# Tracing a nanobody's contacts with a DUF5659 protein

The starting design is a 124-residue nanobody directed at a DUF5659 domain-containing protein from Candidatus Roizmanbacteria. All structures and binding effects here are inferred by computation, not observed in experiments.

Target: MENTYRTKDLASAAMLIVKGHPMLQMEREAEICFFIFSSEQECERLSDQFFFGEVLVNARDYYEAMNRLKNKIFSYISYGKSHENTHIKQ

Starting nanobody: QVQLVESGGGLVQPGGSLRLSCAASGFTLSDYWMGWFRQDPGKEREFVAALPPGGGGPAYADSVKGRFTISRDNAKNTLYLQMNNPKPEDTAVYYCARVDFSGGRDSDPFKAYWGQGTQVTVSS

This is the structural model for those sequences.
Amino acid sequence: MENTYRTKDLASAAMLIVKGHPMLQMEREAEICFFIFSSEQECERLSDQFFFGEVLVNARDYYEAMNRLKNKIFSYISYGKSHENTHIKQ
Amino acid sequence: QVQLVESGGGLVQPGGSLRLSCAASGFTLSDYWMGWFRQDPGKEREFVAALPPGGGGPAYADSVKGRFTISRDNAKNTLYLQMNNPKPEDTAVYYCARVDFSGGRDSDPFKAYWGQGTQVTVSS
Repeated sequence: MENTYRTKDLASAAMLIVKGHPMLQMEREAEICFFIFSSEQECERLSDQFFFGEVLVNARDYYEAMNRLKNKIFSYISYGKSHENTHIKQ
Repeated sequence: QVQLVESGGGLVQPGGSLRLSCAASGFTLSDYWMGWFRQDPGKEREFVAALPPGGGGPAYADSVKGRFTISRDNAKNTLYLQMNNPKPEDTAVYYCARVDFSGGRDSDPFKAYWGQGTQVTVSS
């Protein structure tokens, strides 16, 4: 049974990381990058709360998570072909 | 209008050096996330280096760490890639990019603006 939460919302992804939900992977479909997390129901609940302005995070932690996420996105920007040639990122 | 123009490509021998430039117009380069990418024929563009706005430190692909350095000159509104000790594997068209990030459920997380590219050929 798949138990993953999937979002294209960069701000929610950074918040989930600060809340202790590590990002499992990023997937790119066409020109859209999706961020993949485990614990689908909890991540969805937190993301909904975040959308309504109901989540508190340490500001420095959020800033640092956001910057790390943006750095990782650079690795995926041109990553639009099939995965058979590029799954070796270390 | 956002415009990026790469220059400085050419033929270089292994162990030599080459510096690529990216002249930006229509925006202040230091306010944005900037990067260098490269593309082999028949493949997708791949990440080489990134430079955040302000005073944040650069990031590099593992394949170029210790050999390439990204930097900028704010007075000239120009981004650079210093390529030291290039290898035949570094042969590619190199592209400068500005990457804008967006948060929100209804937005794509990023949008990239690309230059036209400059060819670097490392003789074997």

Numbering runs sequentially along each chain, without an antibody scheme. The nanobody's CDR1, CDR2, CDR3 and framework converge on target Phe74, with Ile73 and Ile77 extending the hydrophobic patch. CDR3 also forms salt bridges to target Lys8 and Asp48. Every mutation is made in the nanobody and compared with the baseline, the best design so far.

## 1. Position 110

Problem: What does p.Phe110Leu do in CDR3?

Solution: Predicted affinity is lower. Phe110 rests against target Cys33, Ile73 and Ile77, whereas the mutant cannot be placed reliably. Leucine is hydrophobic too, but may be too small to replace the ring.

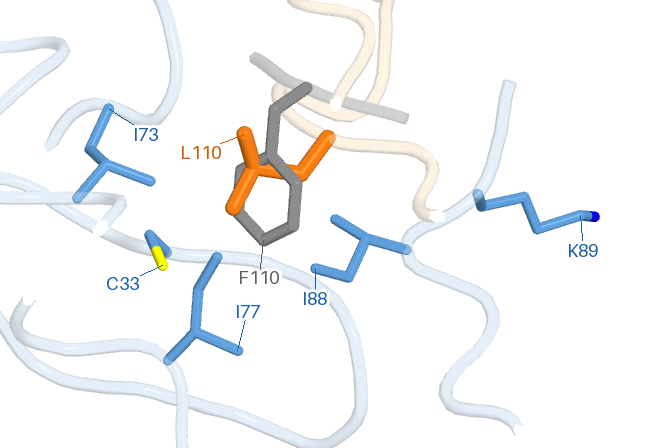
p.Phe110Leu near target Cys33, Ile73 and Ile77, with the old side chain gray, the new one orange and target residues blue. Here and below, any dashes link polar atoms that lie close in one sampled model; the text goes by what most predictions agree on, which may be fewer bonds.

## 2. Position 99

Problem: How does p.Val99Asn fare in CDR3?

Solution: It is expected to reduce affinity. Val99 meets target Phe74 and Ile77, a nonpolar setting that probably leaves an amide without hydrogen-bond partners. The mutant's orientation is uncertain.

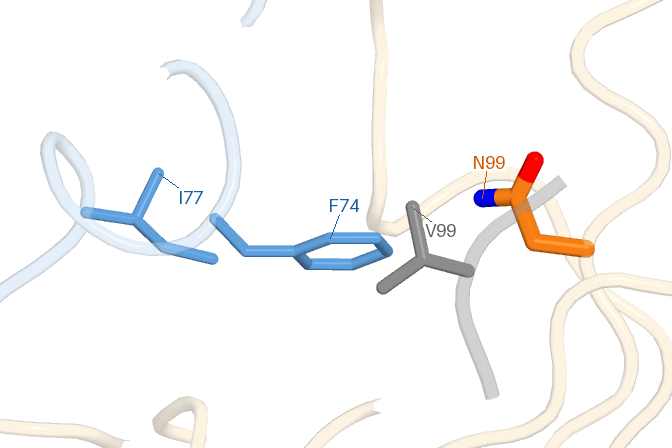
p.Val99Asn beside target Phe74 and Ile77.

## 3. Position 103

Problem: What follows from p.Gly103Lys in CDR3?

Solution: Predicted affinity decreases. Gly103 only grazes target Asp9, Leu10 and Ala11. No dependable arrangement emerges with lysine, whose length or charge may fit poorly despite the nearby aspartate.

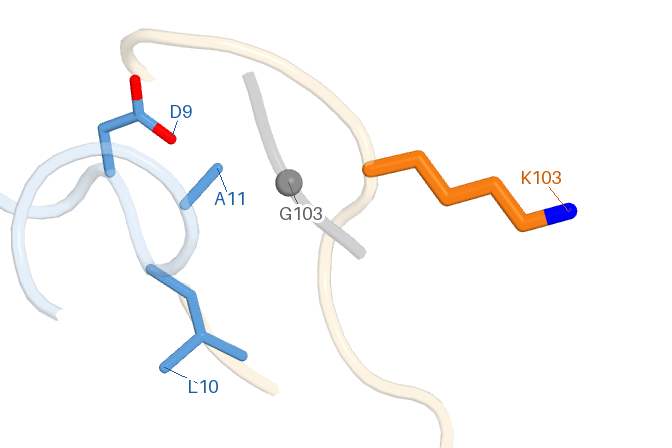
p.Gly103Lys beside target Asp9, Leu10 and Ala11.

## 4. Position 34

Problem: What is the effect of p.Met34Arg in CDR1?

Solution: It is predicted to impair binding. Met34 hardly reaches target Phe74, so contacts explain little. This residue usually faces the nanobody's core, where a charge could disturb the fold; the modelled complex is unreliable.

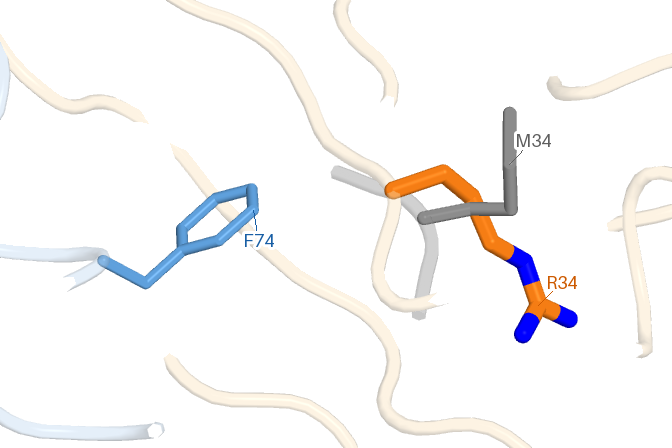
p.Met34Arg near target Phe74.

## 5. Position 105

Problem: How does p.Arg105Phe compare in CDR3?

Solution: It comes out behind in the prediction. Arg105 forms a salt bridge with target Asp48, hydrogen-bonds to the Ser47 backbone and leans on Phe51. Phenylalanine can make neither polar interaction, perhaps explaining why its placement is unresolved.

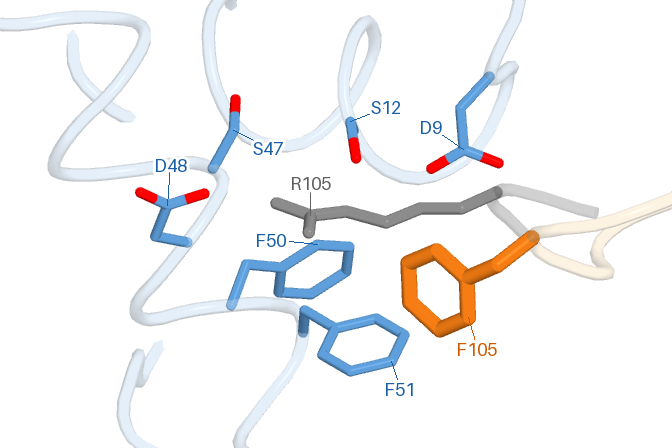
p.Arg105Phe beside target Ser47, Asp48 and Phe51.

## 6. Position 109

Problem: What happens with p.Pro109Gln in CDR3?

Solution: Predicted affinity increases, and this mutant becomes the baseline. Pro109 lies against target Cys33 and Phe35. Glutamine touches Cys33 and Ile73 and hydrogen-bonds to the backbones of Lys8 and Cys33. Those bonds plausibly outweigh losing Phe35 and nanobody Phe110's contact with Cys33.

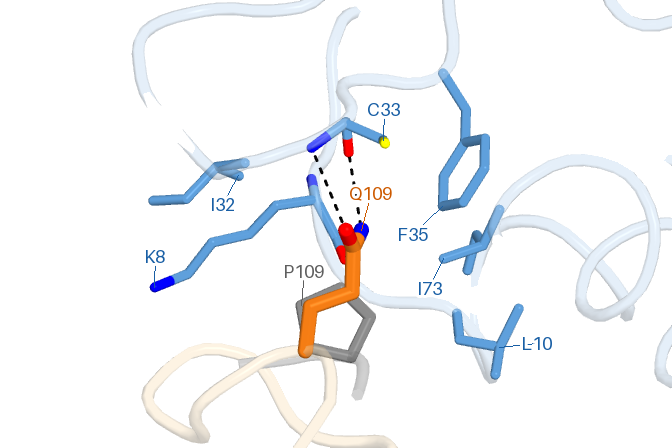
p.Pro109Gln among target Lys8, Cys33, Phe35 and Ile73.

## 7. Position 101

Problem: What does p.Phe101Arg do in CDR3?

Solution: Predicted affinity is far lower. Phe101 nestles among target Leu10, Lys70, Ile73 and Phe74. Arginine would bring positive charge into largely hydrophobic surroundings beside a lysine, a likely mismatch. No trustworthy complex results.

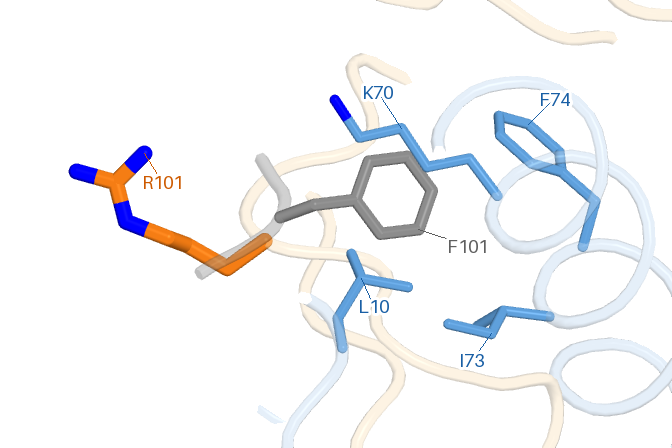
p.Phe101Arg, overlaid on the earlier design's pose, with target Leu10, Lys70, Ile73 and Phe74.

## 8. Position 112

Problem: How does p.Ala112Val fare in CDR3?

Solution: Predicted affinity is essentially unchanged, so alanine stays. Ala112 brushes target His87, while valine reaches Ile77. Several nanobody residues already contact that isoleucine, so another may add little.

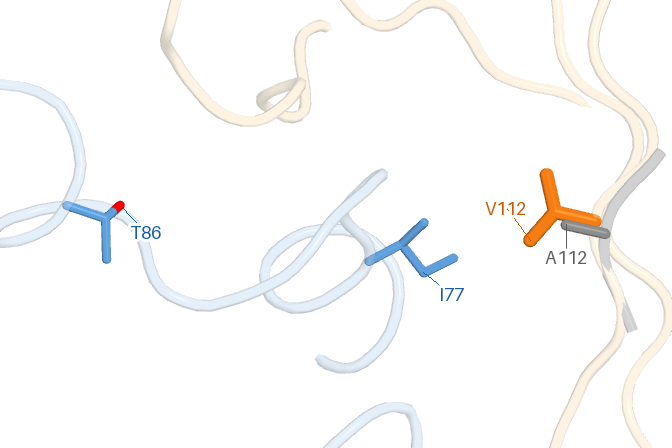
p.Ala112Val near target Ile77 and Thr86.

## 9. Position 33

Problem: What follows from p.Trp33Gln in CDR1?

Solution: It is expected to reduce affinity. Trp33 spans target Asn67, Lys70, Asn71 and Phe74. Glutamine keeps Lys70 and Phe74 and hydrogen-bonds to Asn71, but that apparently cannot replace the broad ring's coverage.

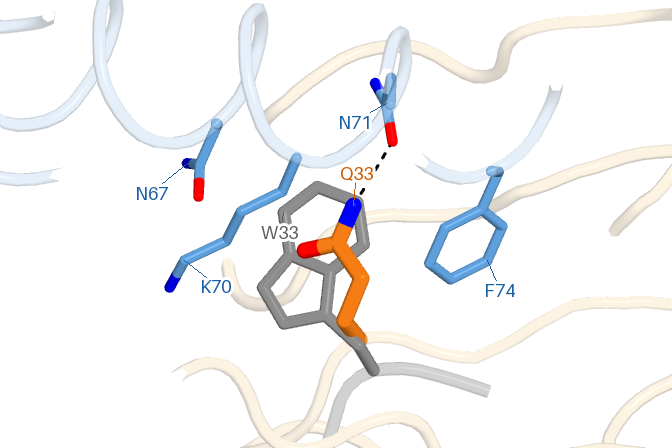
p.Trp33Gln against target Asn67, Lys70, Asn71 and Phe74.

## 10. Position 110

Problem: What is the effect of p.Phe110Glu?

Solution: Predicted affinity decreases. Phe110 contacts target Ile73 and Ile77; glutamate retains Ile77 and forms a salt bridge with Arg28. Nanobody Arg45 also gains a backbone hydrogen bond to target Ser78. Together with the leucine mutant, this suggests that the aromatic ring matters more than these polar additions.

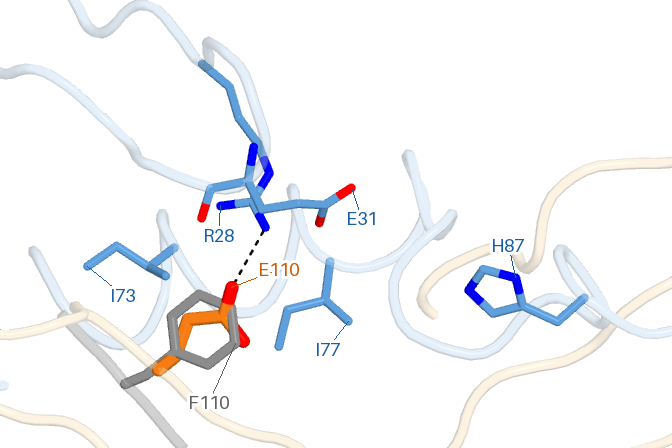
p.Phe110Glu near target Arg28, Ile73 and Ile77.

## 11. Position 35

Problem: How does p.Gly35Asp compare in CDR1?

Solution: It comes out behind in the prediction. Gly35 scarcely meets target Phe74. Aspartate presses against it, while nanobody Phe37 loses contact with that ring. Trading aromatic packing for a carboxylate is probably unfavorable.

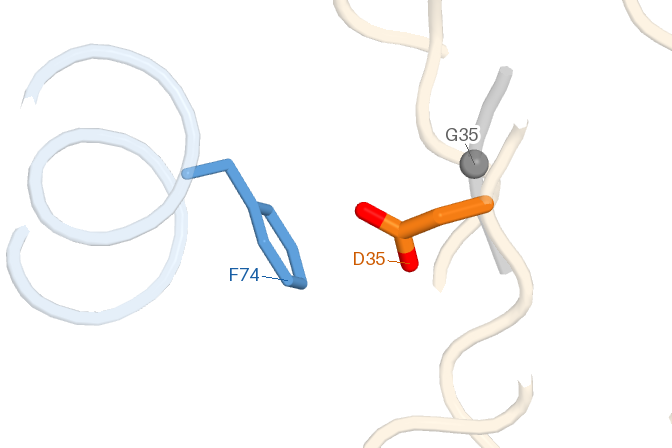
p.Gly35Asp beside target Phe74.

## 12. Position 109

Problem: What happens with p.Gln109Ile?

Solution: Predicted affinity is lower. Isoleucine's side chain cannot reproduce glutamine's hydrogen bonds to the target Lys8 and Cys33 backbones, and the mutant's position is doubtful. As with proline, nonpolar packing alone seems less suitable.

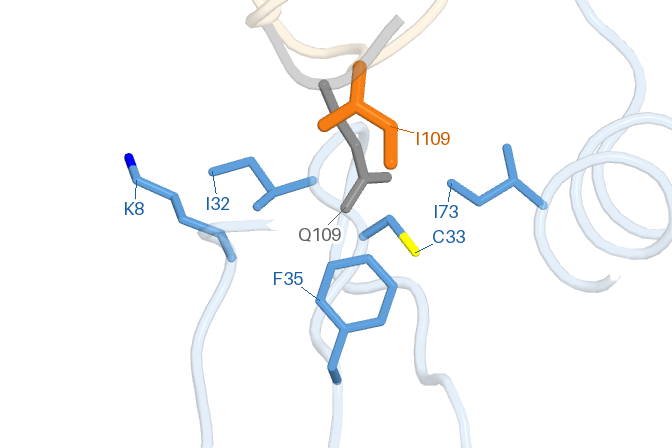
p.Gln109Ile among target Lys8, Cys33 and Ile73.

## 13. Position 50

Problem: What does p.Ala50Pro do in CDR2?

Solution: It is predicted to improve binding and joins the baseline. Both residues touch target Phe74, so the local contact does not explain the gain. Elsewhere, nanobody Glu44 now contacts and hydrogen-bonds to target Ser78, and nanobody Arg45 meets target Tyr79. Proline may subtly reseat the framework.

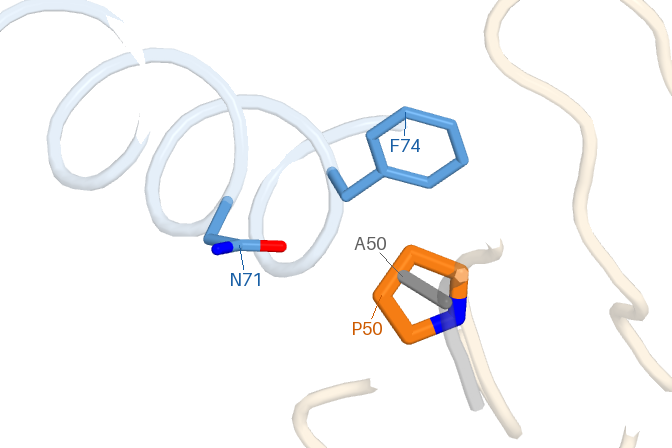
p.Ala50Pro near target Asn71 and Phe74.

## 14. Position 59

Problem: How does p.Ala59His fare in CDR2?

Solution: It comes out about level in the prediction and is not retained. Histidine turns alanine's marginal contact with target Asn71 into packing, but adds no hydrogen bond and apparently offers little benefit.

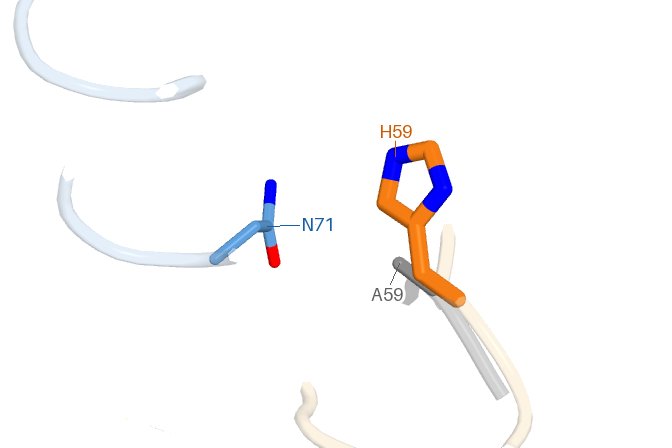
p.Ala59His beside target Asn71.

## 15. Position 101

Problem: What follows from p.Phe101Tyr?

Solution: Predicted affinity is higher, and the mutation is carried forward. Tyrosine keeps phenylalanine's contacts with target Lys70 and Ile73, gives up Leu10 and Phe74, and hydrogen-bonds to the Lys70 backbone. Nanobody Arg45 gains a backbone hydrogen bond to target Ser78, while nanobody Trp33 leaves target Phe74. Unlike arginine, tyrosine adds polarity while preserving a neutral ring, which may explain the difference.

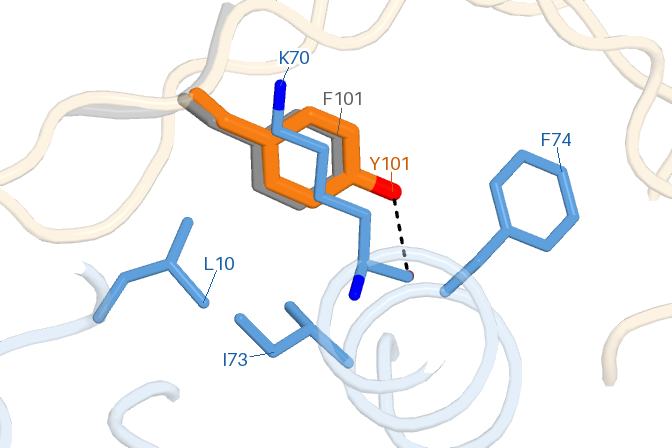
p.Phe101Tyr among target Leu10, Lys70, Ile73 and Phe74.

## 16. Position 103

Problem: What is the effect of p.Gly103Val?

Solution: It is expected to enhance affinity and is kept. Valine rests on target Ala11, which glycine only skims. Nanobody Tyr101 and Gln109 gain contacts with target Leu10 and Ile32, respectively, although the Arg45 bond to target Ser78 disappears. A compact hydrophobic group seems to fit where lysine does not.

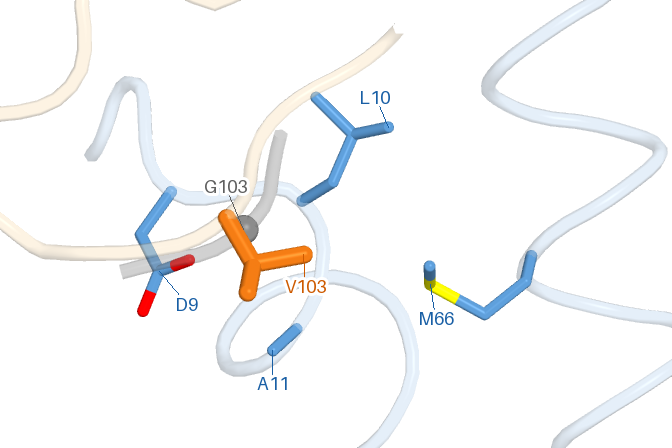
p.Gly103Val near target Asp9, Leu10 and Ala11.

## What this target wants

The best design carries p.Ala50Pro/p.Phe101Tyr/p.Gly103Val/p.Pro109Gln. Its predicted affinity is far higher than the starting design's, and its interface is modelled with confidence.

Final nanobody: QVQLVESGGGLVQPGGSLRLSCAASGFTLSDYWMGWFRQDPGKEREFVAPLPPGGGGPAYADSVKGRFTISRDNAKNTLYLQMNNPKPEDTAVYYCARVDYSVGRDSDQFKAYWGQGTQVTVSS

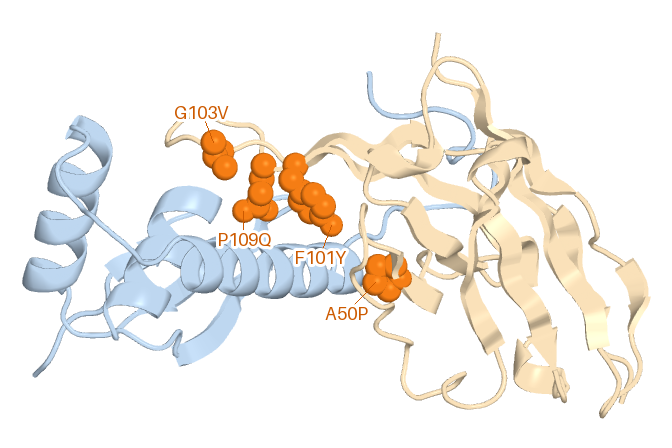
The final complex, with the target pale blue, the nanobody pale orange and side chains that differ from the start as orange spheres.

The predictions favor hydrophobic coverage of target Ile73, Phe74 and Ile77. Nanobody Val99, Phe110 and Pro50 supply it alongside the untested framework aromatics Phe37, Phe47 and Trp114. Nearby, they favor broad Trp33 against the target helix and compact Val103 against target Ala11.

Polar groups are favored where they have specific partners: nanobody Tyr101 with the target Lys70 backbone, Gln109 with the Lys8 and Cys33 backbones, and Arg105 with Asp48.

The predictions argue against charges at nanobody positions 34, 35, 101, 103 and 110, an amide at 99, losing the rings at 33 and 110, and nonpolar replacements at 105 and 109. Extra bulk at 59 or 112 brings no clear predicted gain.